# Mutations in a minibinder against a halobacterial winged helix protein

The starting design is a 79-residue helical minibinder, and the modelling finds no reliable way to seat it on its target, a winged helix DNA-binding protein from Halobacteria. All structures and binding outcomes here are computed, and none has been checked by experiment.

Target sequence: MGKIEEDASFVVRSRHRVRVLNVLSERNAIPAGIKNETGQEYSRITEALSSLEERGLVRLLVDEDTKRGRLYGVTDRGEDVYEYLRENGMM

Starting binder sequence: HPPPPKLSTREFKQILGALQRWFNYLDNKLKAGIELTDNDKEIIDEMDSIVEWAEARVPPQHVPELERFMAAFEELKAQ

The two are predicted to dock like this:
């Protein structure tokens, strides 16, 4: 199967994904809050969020009916990937 | 159009906790006399949207807590 290893590899191929996942594993956050914490460019943060969300590792906590109010949190799957990365020294 | 489903207590606390953290960040900055950046103003805009979203979905038992937050947030924005 190897789903956890595949997801872990996906995350570590981008430093932006690593940093965003690390923030969201600690606390729920909006994109501007992630920028405040990491110093990453806003466009890189939104790209990382989109790709992590597409992979099911993070999700919007507010059901999206608009393009505003984008509070993100880590999913159960994302938490498992984060733990795997930390336990294996890949973060 | 039916109203959206209400949040569980757990879901509401997650939303409010995030709002409170950003409120505290902004409040501390304003109390220190530090000018808000453009990113800080974006945080406020995002918080406004989340409050509006949450207000439509807050469980009845948590309405007073959300209303207290909303009042404090309006005071902060008025500074």
């Amino acid at each position: 199967m190897g789903k956890i290893e595949e997801d872990a590899s996906f995350v570590v191929r981008s430093r932006h994904r690593v940093r965003v996942l690390n923030v969201l594993s600690e606390r729920n956050a909006i994109p501007a809050g992630i920028k405040n914490e990491t110093g990453q460019e806003y466009s890189r943060i939104t790209e990382a969020l989109s790709s992590l969300e597409e992979r099911g590792l993070v999700r919007l906590l507010v059901d999206e009916d608009t393009k505003r109010g984008r509070l993100y949190g880590v999913t159960d799957r994302g938490e498992d990937v984060y733990e795997y990365l930390r336990e294996n020294g890949m973060m | 159009h039916p109203p959206p489903p209400k949040l569980s207590t757990r879901e509401f606390k997650q939303i409010l906790g995030a709002l409170q953290r950003w409120f505290n960040y902004l409040d501390n900055k304003l109390k220190a006399g530090i000018e808000l950046t453009d990113n800080d103003k974006e945080i406020i805009d995002e918080m406004d949207s989340i409050v509006e979203w949450a207000e439509a979905r807050v469980p009845p038992q948590h309405v007073p807590e959300l209303e207290r937050f909303m009042a404090a947030f309006e005071e902060l924005k008025a500074q």

Each step makes one mutation in the current lead, the best binder so far, and is judged against it. Target residues are identified as such; all others belong to the binder.

1. W22->N, in helix 1, gives a far higher predicted affinity, and the variant becomes the current lead. The binder now settles into a defined position, although N22 itself makes no lasting contact with the target. The gain therefore probably comes from removing the tryptophan, whose bulky ring may keep the two surfaces from meeting.

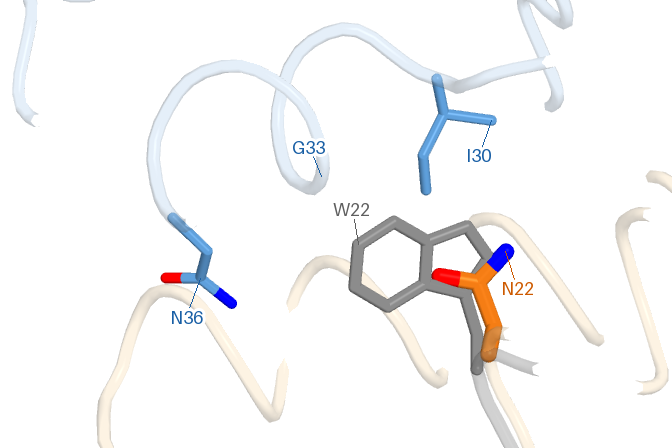
W22->N beside target I30, G33 and N36, with the old side chain in gray, the new one in orange and target residues in blue. Throughout, dashed lines are the polar contacts of just the one model drawn; only those that persist from model to model count as bonds in the text.

2. With D40->L, in helix 2, the design is predicted to bind more weakly, so D40 stays. The aspartate only grazes target N36, and the leucine finds no steady partner. The binder shifts: N22 now packs against target N28 and hydrogen-bonds to its backbone, and Y25 meets target R27, while I15 and A18 come away from target L61 and L71, respectively. The new contacts seem a poor exchange for that hydrophobic packing.

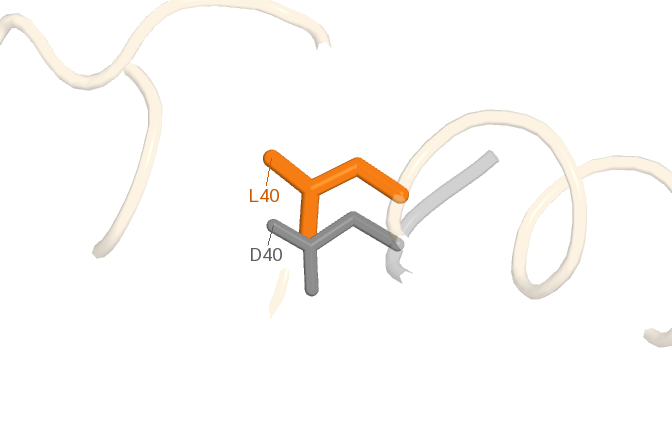
D40->L, with the old binder superimposed on the new pose.

3. S49->G, in helix 2, is predicted to stabilize the complex and is carried forward. The serine rests against target R68, whereas the glycine only brushes target R68 and G69. Elsewhere, N39 gains packing with target K35, and E46 trades a hydrogen bond to the backbone of target G69 for one to target Y42. Glycine usually costs a helix some stability, but shedding the serine side chain may let this one sit more comfortably against the target loop.

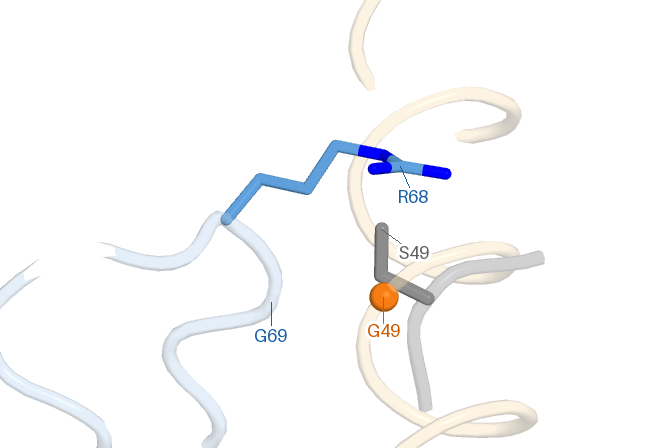
S49->G next to target R68 and G69.

4. The predicted effect of A18->R, in helix 1, is strongly negative, and the lead keeps its alanine. The methyl group of A18 lies against target L71, and with arginine there the binder can no longer be placed reliably. A long, charged side chain is probably too much for a close approach to a hydrophobic surface.

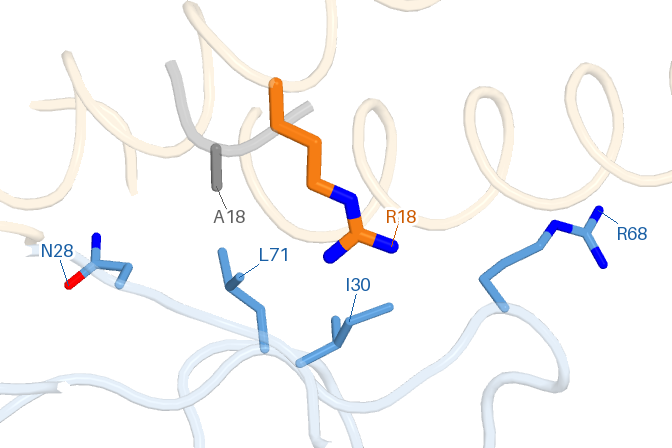
A18->R with target N28, I30, R68 and L71.

5. D48->E, in helix 2, leaves predicted affinity about where it is and is not adopted. The aspartate scarcely reaches target R68, while the glutamate, one methylene longer, forms a salt bridge with it. At the same time the backbone of D45 loses its hydrogen bond to that arginine, so one polar interaction may simply be replacing another.

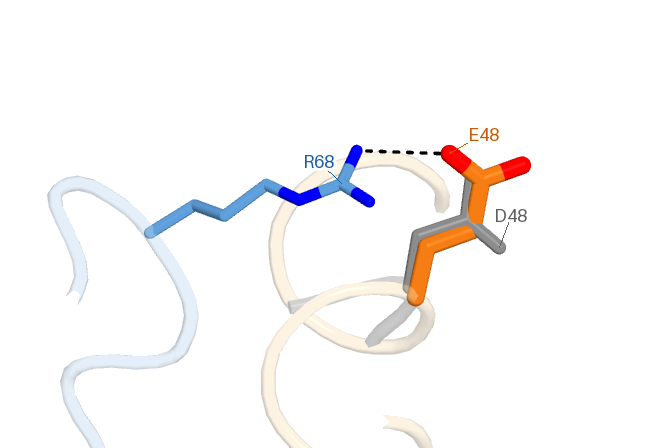
D48->E alongside target R68.

6. I50->L, in helix 2, is predicted to bind more tightly and becomes the current lead. The isoleucine lies against target G69, while the leucine reaches the side chain of target L71. Y25 also gains packing with target N36, although I15 leaves target L61 and N39 loses its packing with target A32 and its hydrogen bond to target N36. The two side chains are the same size, so the likely advantage is shape: leucine branches farther from the backbone, which also suits a helix.

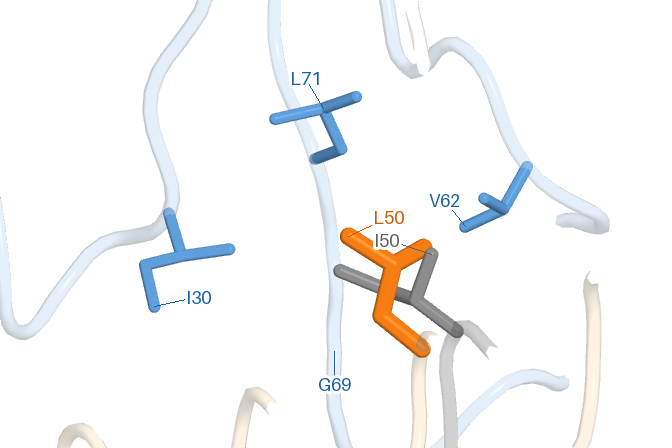
I50->L among target I30, V62, G69 and L71.

7. W53->I, farther along helix 2, has essentially no predicted effect, and W53 stays. The tryptophan covers target V62 and D63 and hydrogen-bonds to the latter, whereas isoleucine keeps only the contact with the valine. The packing of L50 with target L71 and the salt bridge from R57 to target D63 also disappear. The contacts do not explain why these losses cost so little.

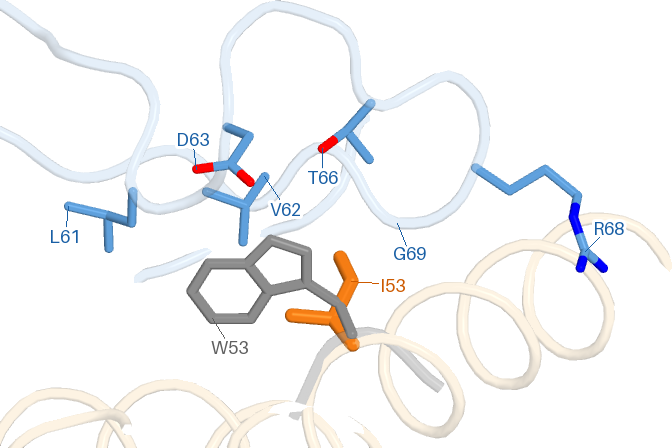
W53->I with target residues including V62, D63 and T66.

8. Reversing a charge in helix 1 with R21->D makes no appreciable difference to predicted affinity, so the lead is unchanged. R21 lies against target R27, bringing two positive charges together, and donates a hydrogen bond to the backbone of target N28. The short aspartate makes only glancing contact with target R27. Relief from repulsion plausibly balances the loss of packing and the hydrogen bond.

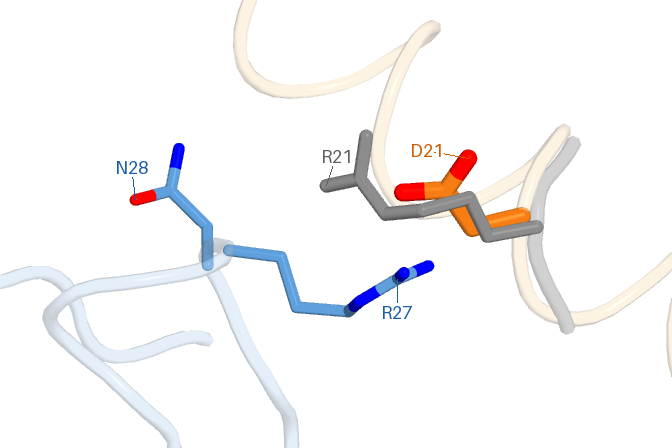
R21->D near target R27 and N28.

9. G49->A is predicted to bind about as tightly as the current lead, which keeps its glycine. The added methyl group restores packing between this helix 2 position and target R68, while R21 loses its hydrogen bond to the backbone of target N28. There is evidently room for a small side chain, which suggests that serine's drawback in step 3 has more to do with its hydroxyl than with touching the arginine.

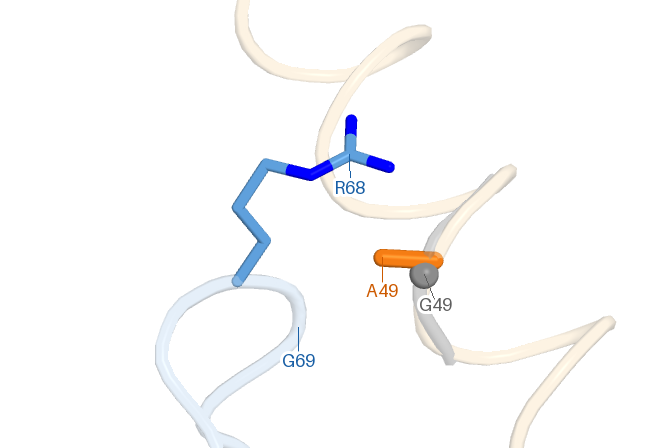
G49->A beside target R68 and G69.

10. Predicted affinity is lower with E46->D, in helix 2, and the mutation is dropped. The glutamate lies along target I30 and hydrogen-bonds to the backbone of target A32. Aspartate still touches target I30 and adds target G69, but the hydrogen bond is gone, as is the packing of E42 with target A32. Since the charge is the same, the likely problem is reach: the shorter side chain cannot bring its carboxylate to that backbone.

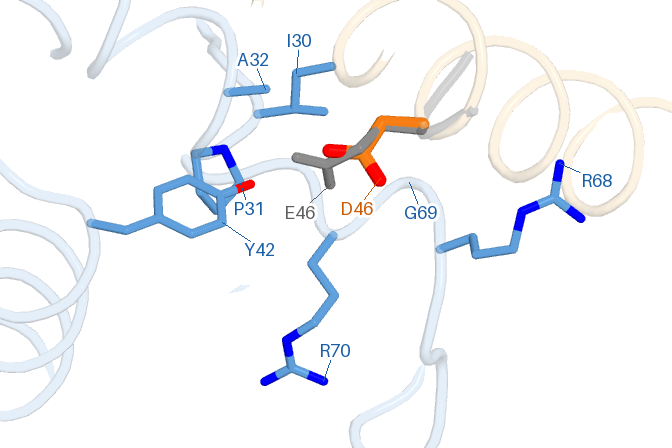
E46->D with target residues including I30, P31, A32 and G69.

11. E42->L, one turn earlier in helix 2, is predicted to destabilize the complex severely, so E42 is retained. The glutamate sits against target A32, and the leucine variant has no dependable binding position. Leucine might look like a natural partner for alanine, but this site may need a polar or acidic end group. That single packing contact does not account for so large a loss.

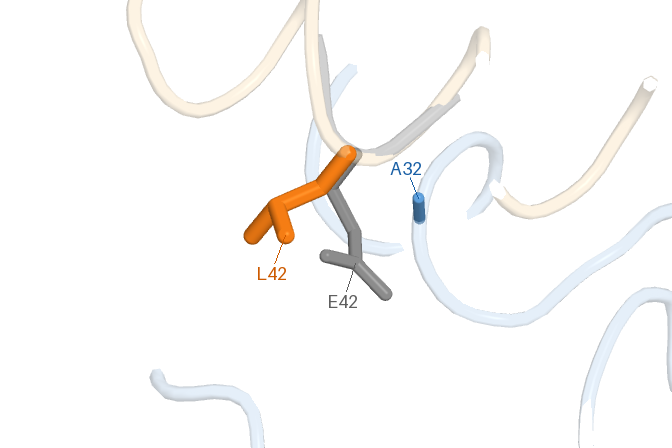
L42 from E42->L near target A32, with the variant overlaid on the earlier design's pose.

12. The L50->Q variant is predicted to bind far more weakly and is set aside. In the lead, L50 joins helix 2 to target L71 through a nonpolar contact, and with glutamine no convincing complex forms in the model. Glutamine is similar in size, so the probable cost is burying an amide where it has no good hydrogen-bond partner.

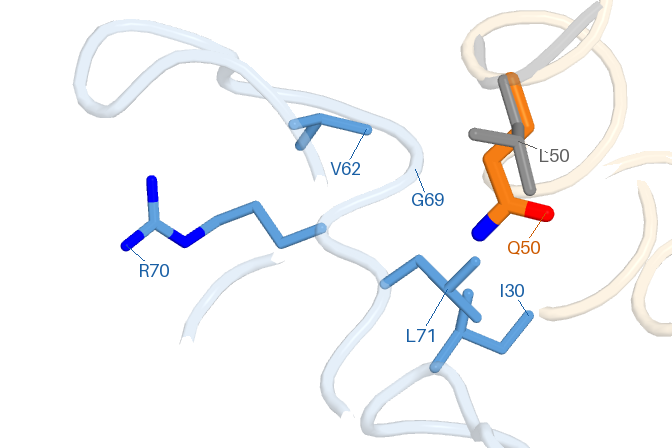
L50->Q near target I30, V62, G69 and L71, with the variant placed in the earlier design's pose.

13. For W53->V the predicted effect is neutral, and the lead again keeps its tryptophan. Valine gives up the ring's packing and its hydrogen bond to target D63, and only skims target V62 and T66. As with isoleucine, a small beta-branched residue is tolerated at this point in helix 2, suggesting that the tryptophan's contacts bring little net benefit.

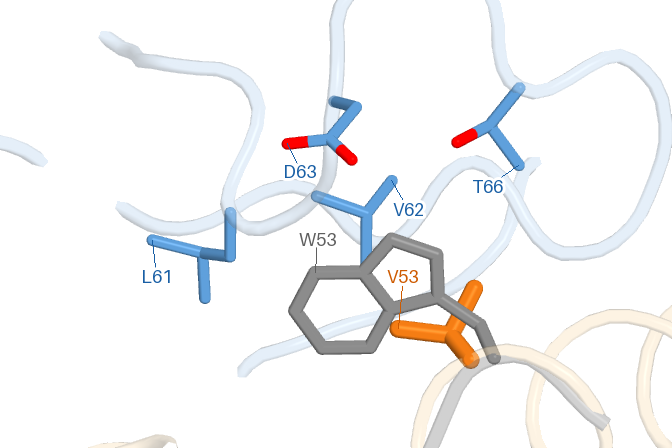
W53->V facing target L61, V62, D63 and T66.

14. L50->F sharply lowers predicted affinity and is not kept. The leucine's contact with target L71 gives way to a complex with no well-defined arrangement. Phenylalanine is also hydrophobic, so that property alone is not enough here. Its wide, rigid ring probably does not fit between helix 2 and the target loop.

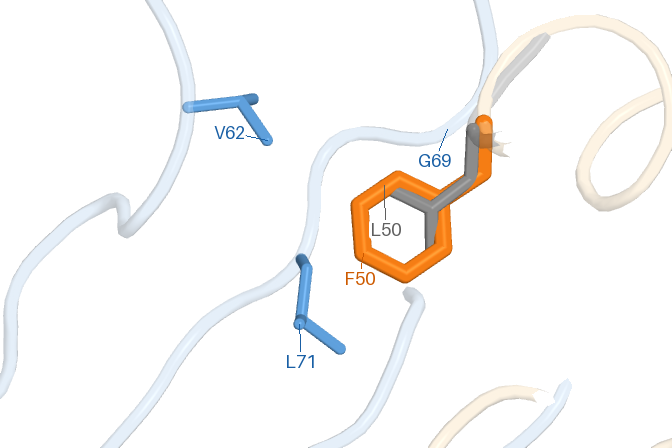
L50->F with target V62, G69 and L71, the variant superimposed on the earlier design's pose.

15. D48->G is predicted neither to stabilize nor to destabilize the complex appreciably, and D48 remains. Aspartate and glycine both make only marginal contact with target R68. Taken with step 5, this suggests that position 48 lies at the rim of the interface, where lengthening or removing the side chain matters little.

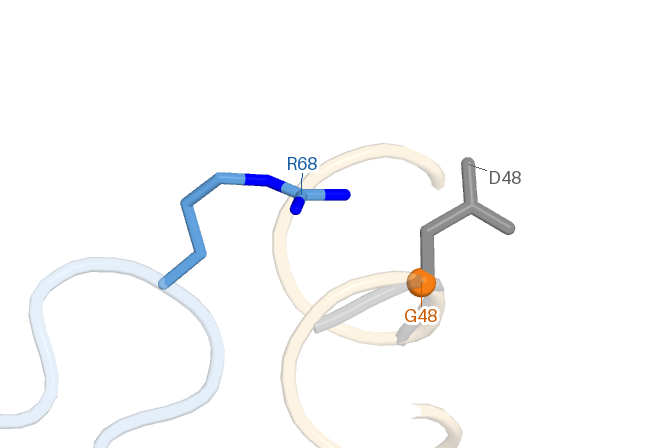
D48->G next to target R68.

16. With W53->M, predicted affinity is far lower, and the mutation is rejected. Methionine keeps the packing with target V62 but loses both the packing and the hydrogen bond with target D63. L50 also parts from target L71, while E46 gains a hydrogen bond to target Y42. Isoleucine suffers those same losses without a penalty, so the contacts do not explain the drop. Methionine's greater flexibility is one possible cause.

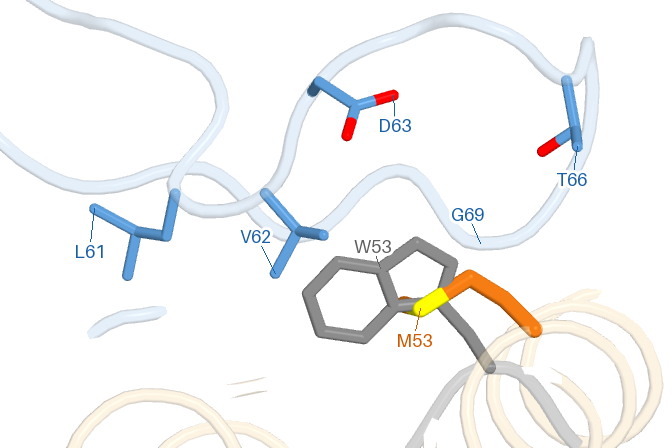
W53->M with target L61, V62, D63, T66 and G69.

17. L50->W has a strongly negative predicted effect, so leucine stays. Where L50 fits against target L71, tryptophan leaves the binder without a trustworthy placement. This agrees with the phenylalanine result and points to a space too tight for an aromatic ring.

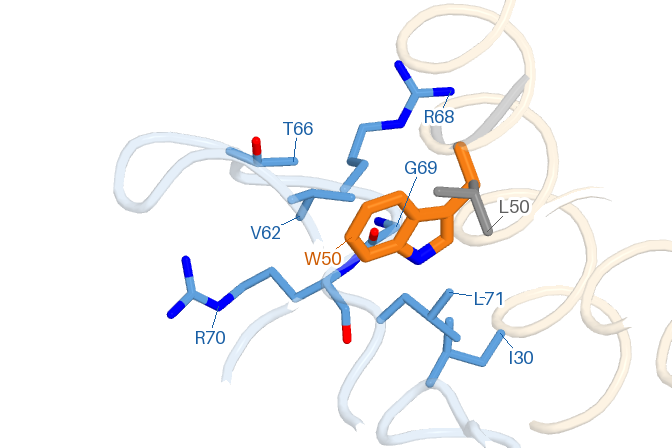
L50->W among target residues including I30, V62, G69 and L71, with the variant overlaid on the earlier design's pose.

18. W53->Y is predicted to bind more tightly and becomes the current lead. Tyrosine preserves the tryptophan's packing with target V62 and D63 and its hydrogen bond to that aspartate, and it adds a second hydrogen bond to the same residue's backbone. The smaller ring with a hydroxyl at its tip seems well matched to a loop that offers a nonpolar surface next to polar partners.

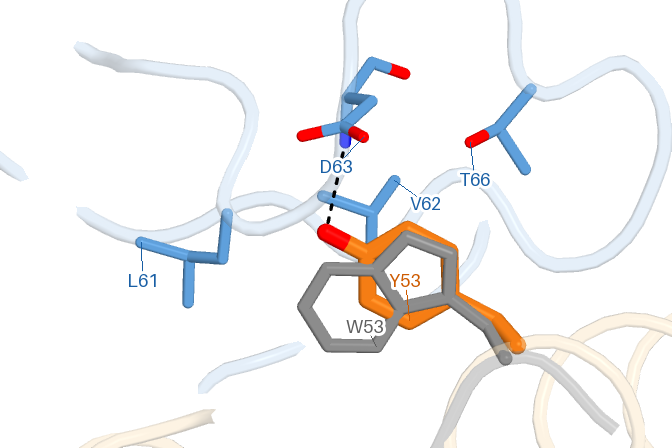
W53->Y beside target L61, V62, D63 and T66.

The best design of the series carries W22->N + S49->G + I50->L + W53->Y. It is predicted to bind far more tightly than the starting design, and its interface is modelled with confidence.

Final binder sequence: HPPPPKLSTREFKQILGALQRNFNYLDNKLKAGIELTDNDKEIIDEMDGLVEYAEARVPPQHVPELERFMAAFEELKAQ

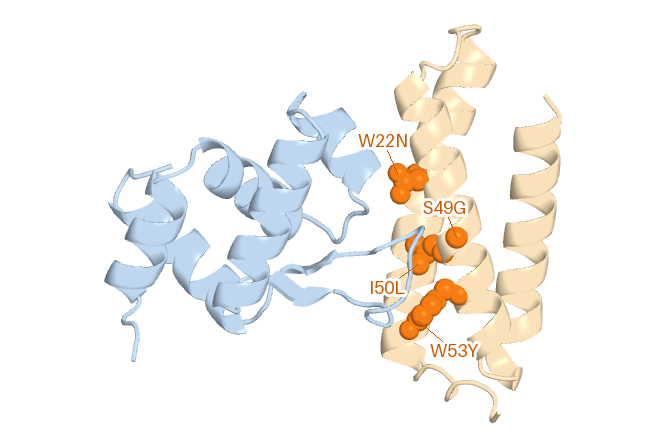
The whole final complex, with the target in pale blue, the binder in pale orange and the side chains that differ from the start as orange spheres.

The predictions favor a binder that lays helix 2 across the target's I30 to N36 segment and its V62 to L71 loop region. At the center they favor closely fitted nonpolar side chains, with L50 and A18 both meeting target L71. Leucine does better than isoleucine at position 50, and much better than a polar or aromatic residue. Glutamate is preferred to aspartate at 46, where it reaches the backbone of target A32, and to leucine at 42, where it rests against target A32 and Y42. At 53, tyrosine is the best of the residues tried, combining packing with two hydrogen bonds to target D63.

Around this center, D45 and E52 form salt bridges with target R68, and R57 forms one with target D63. Y25, N39 and I43 together cover the target helix bearing A32, K35 and N36. None of these binder positions is mutated here, so their value is inferred from the model alone.

The predictions also favor asparagine over tryptophan at 22 and glycine or alanine at 49, while positions 21 and 48 tolerate the replacements tried. They argue against arginine at 18, leucine in place of the acids at 40 or 42, a shortened acid at 46, glutamine or an aromatic ring at 50, and methionine at 53.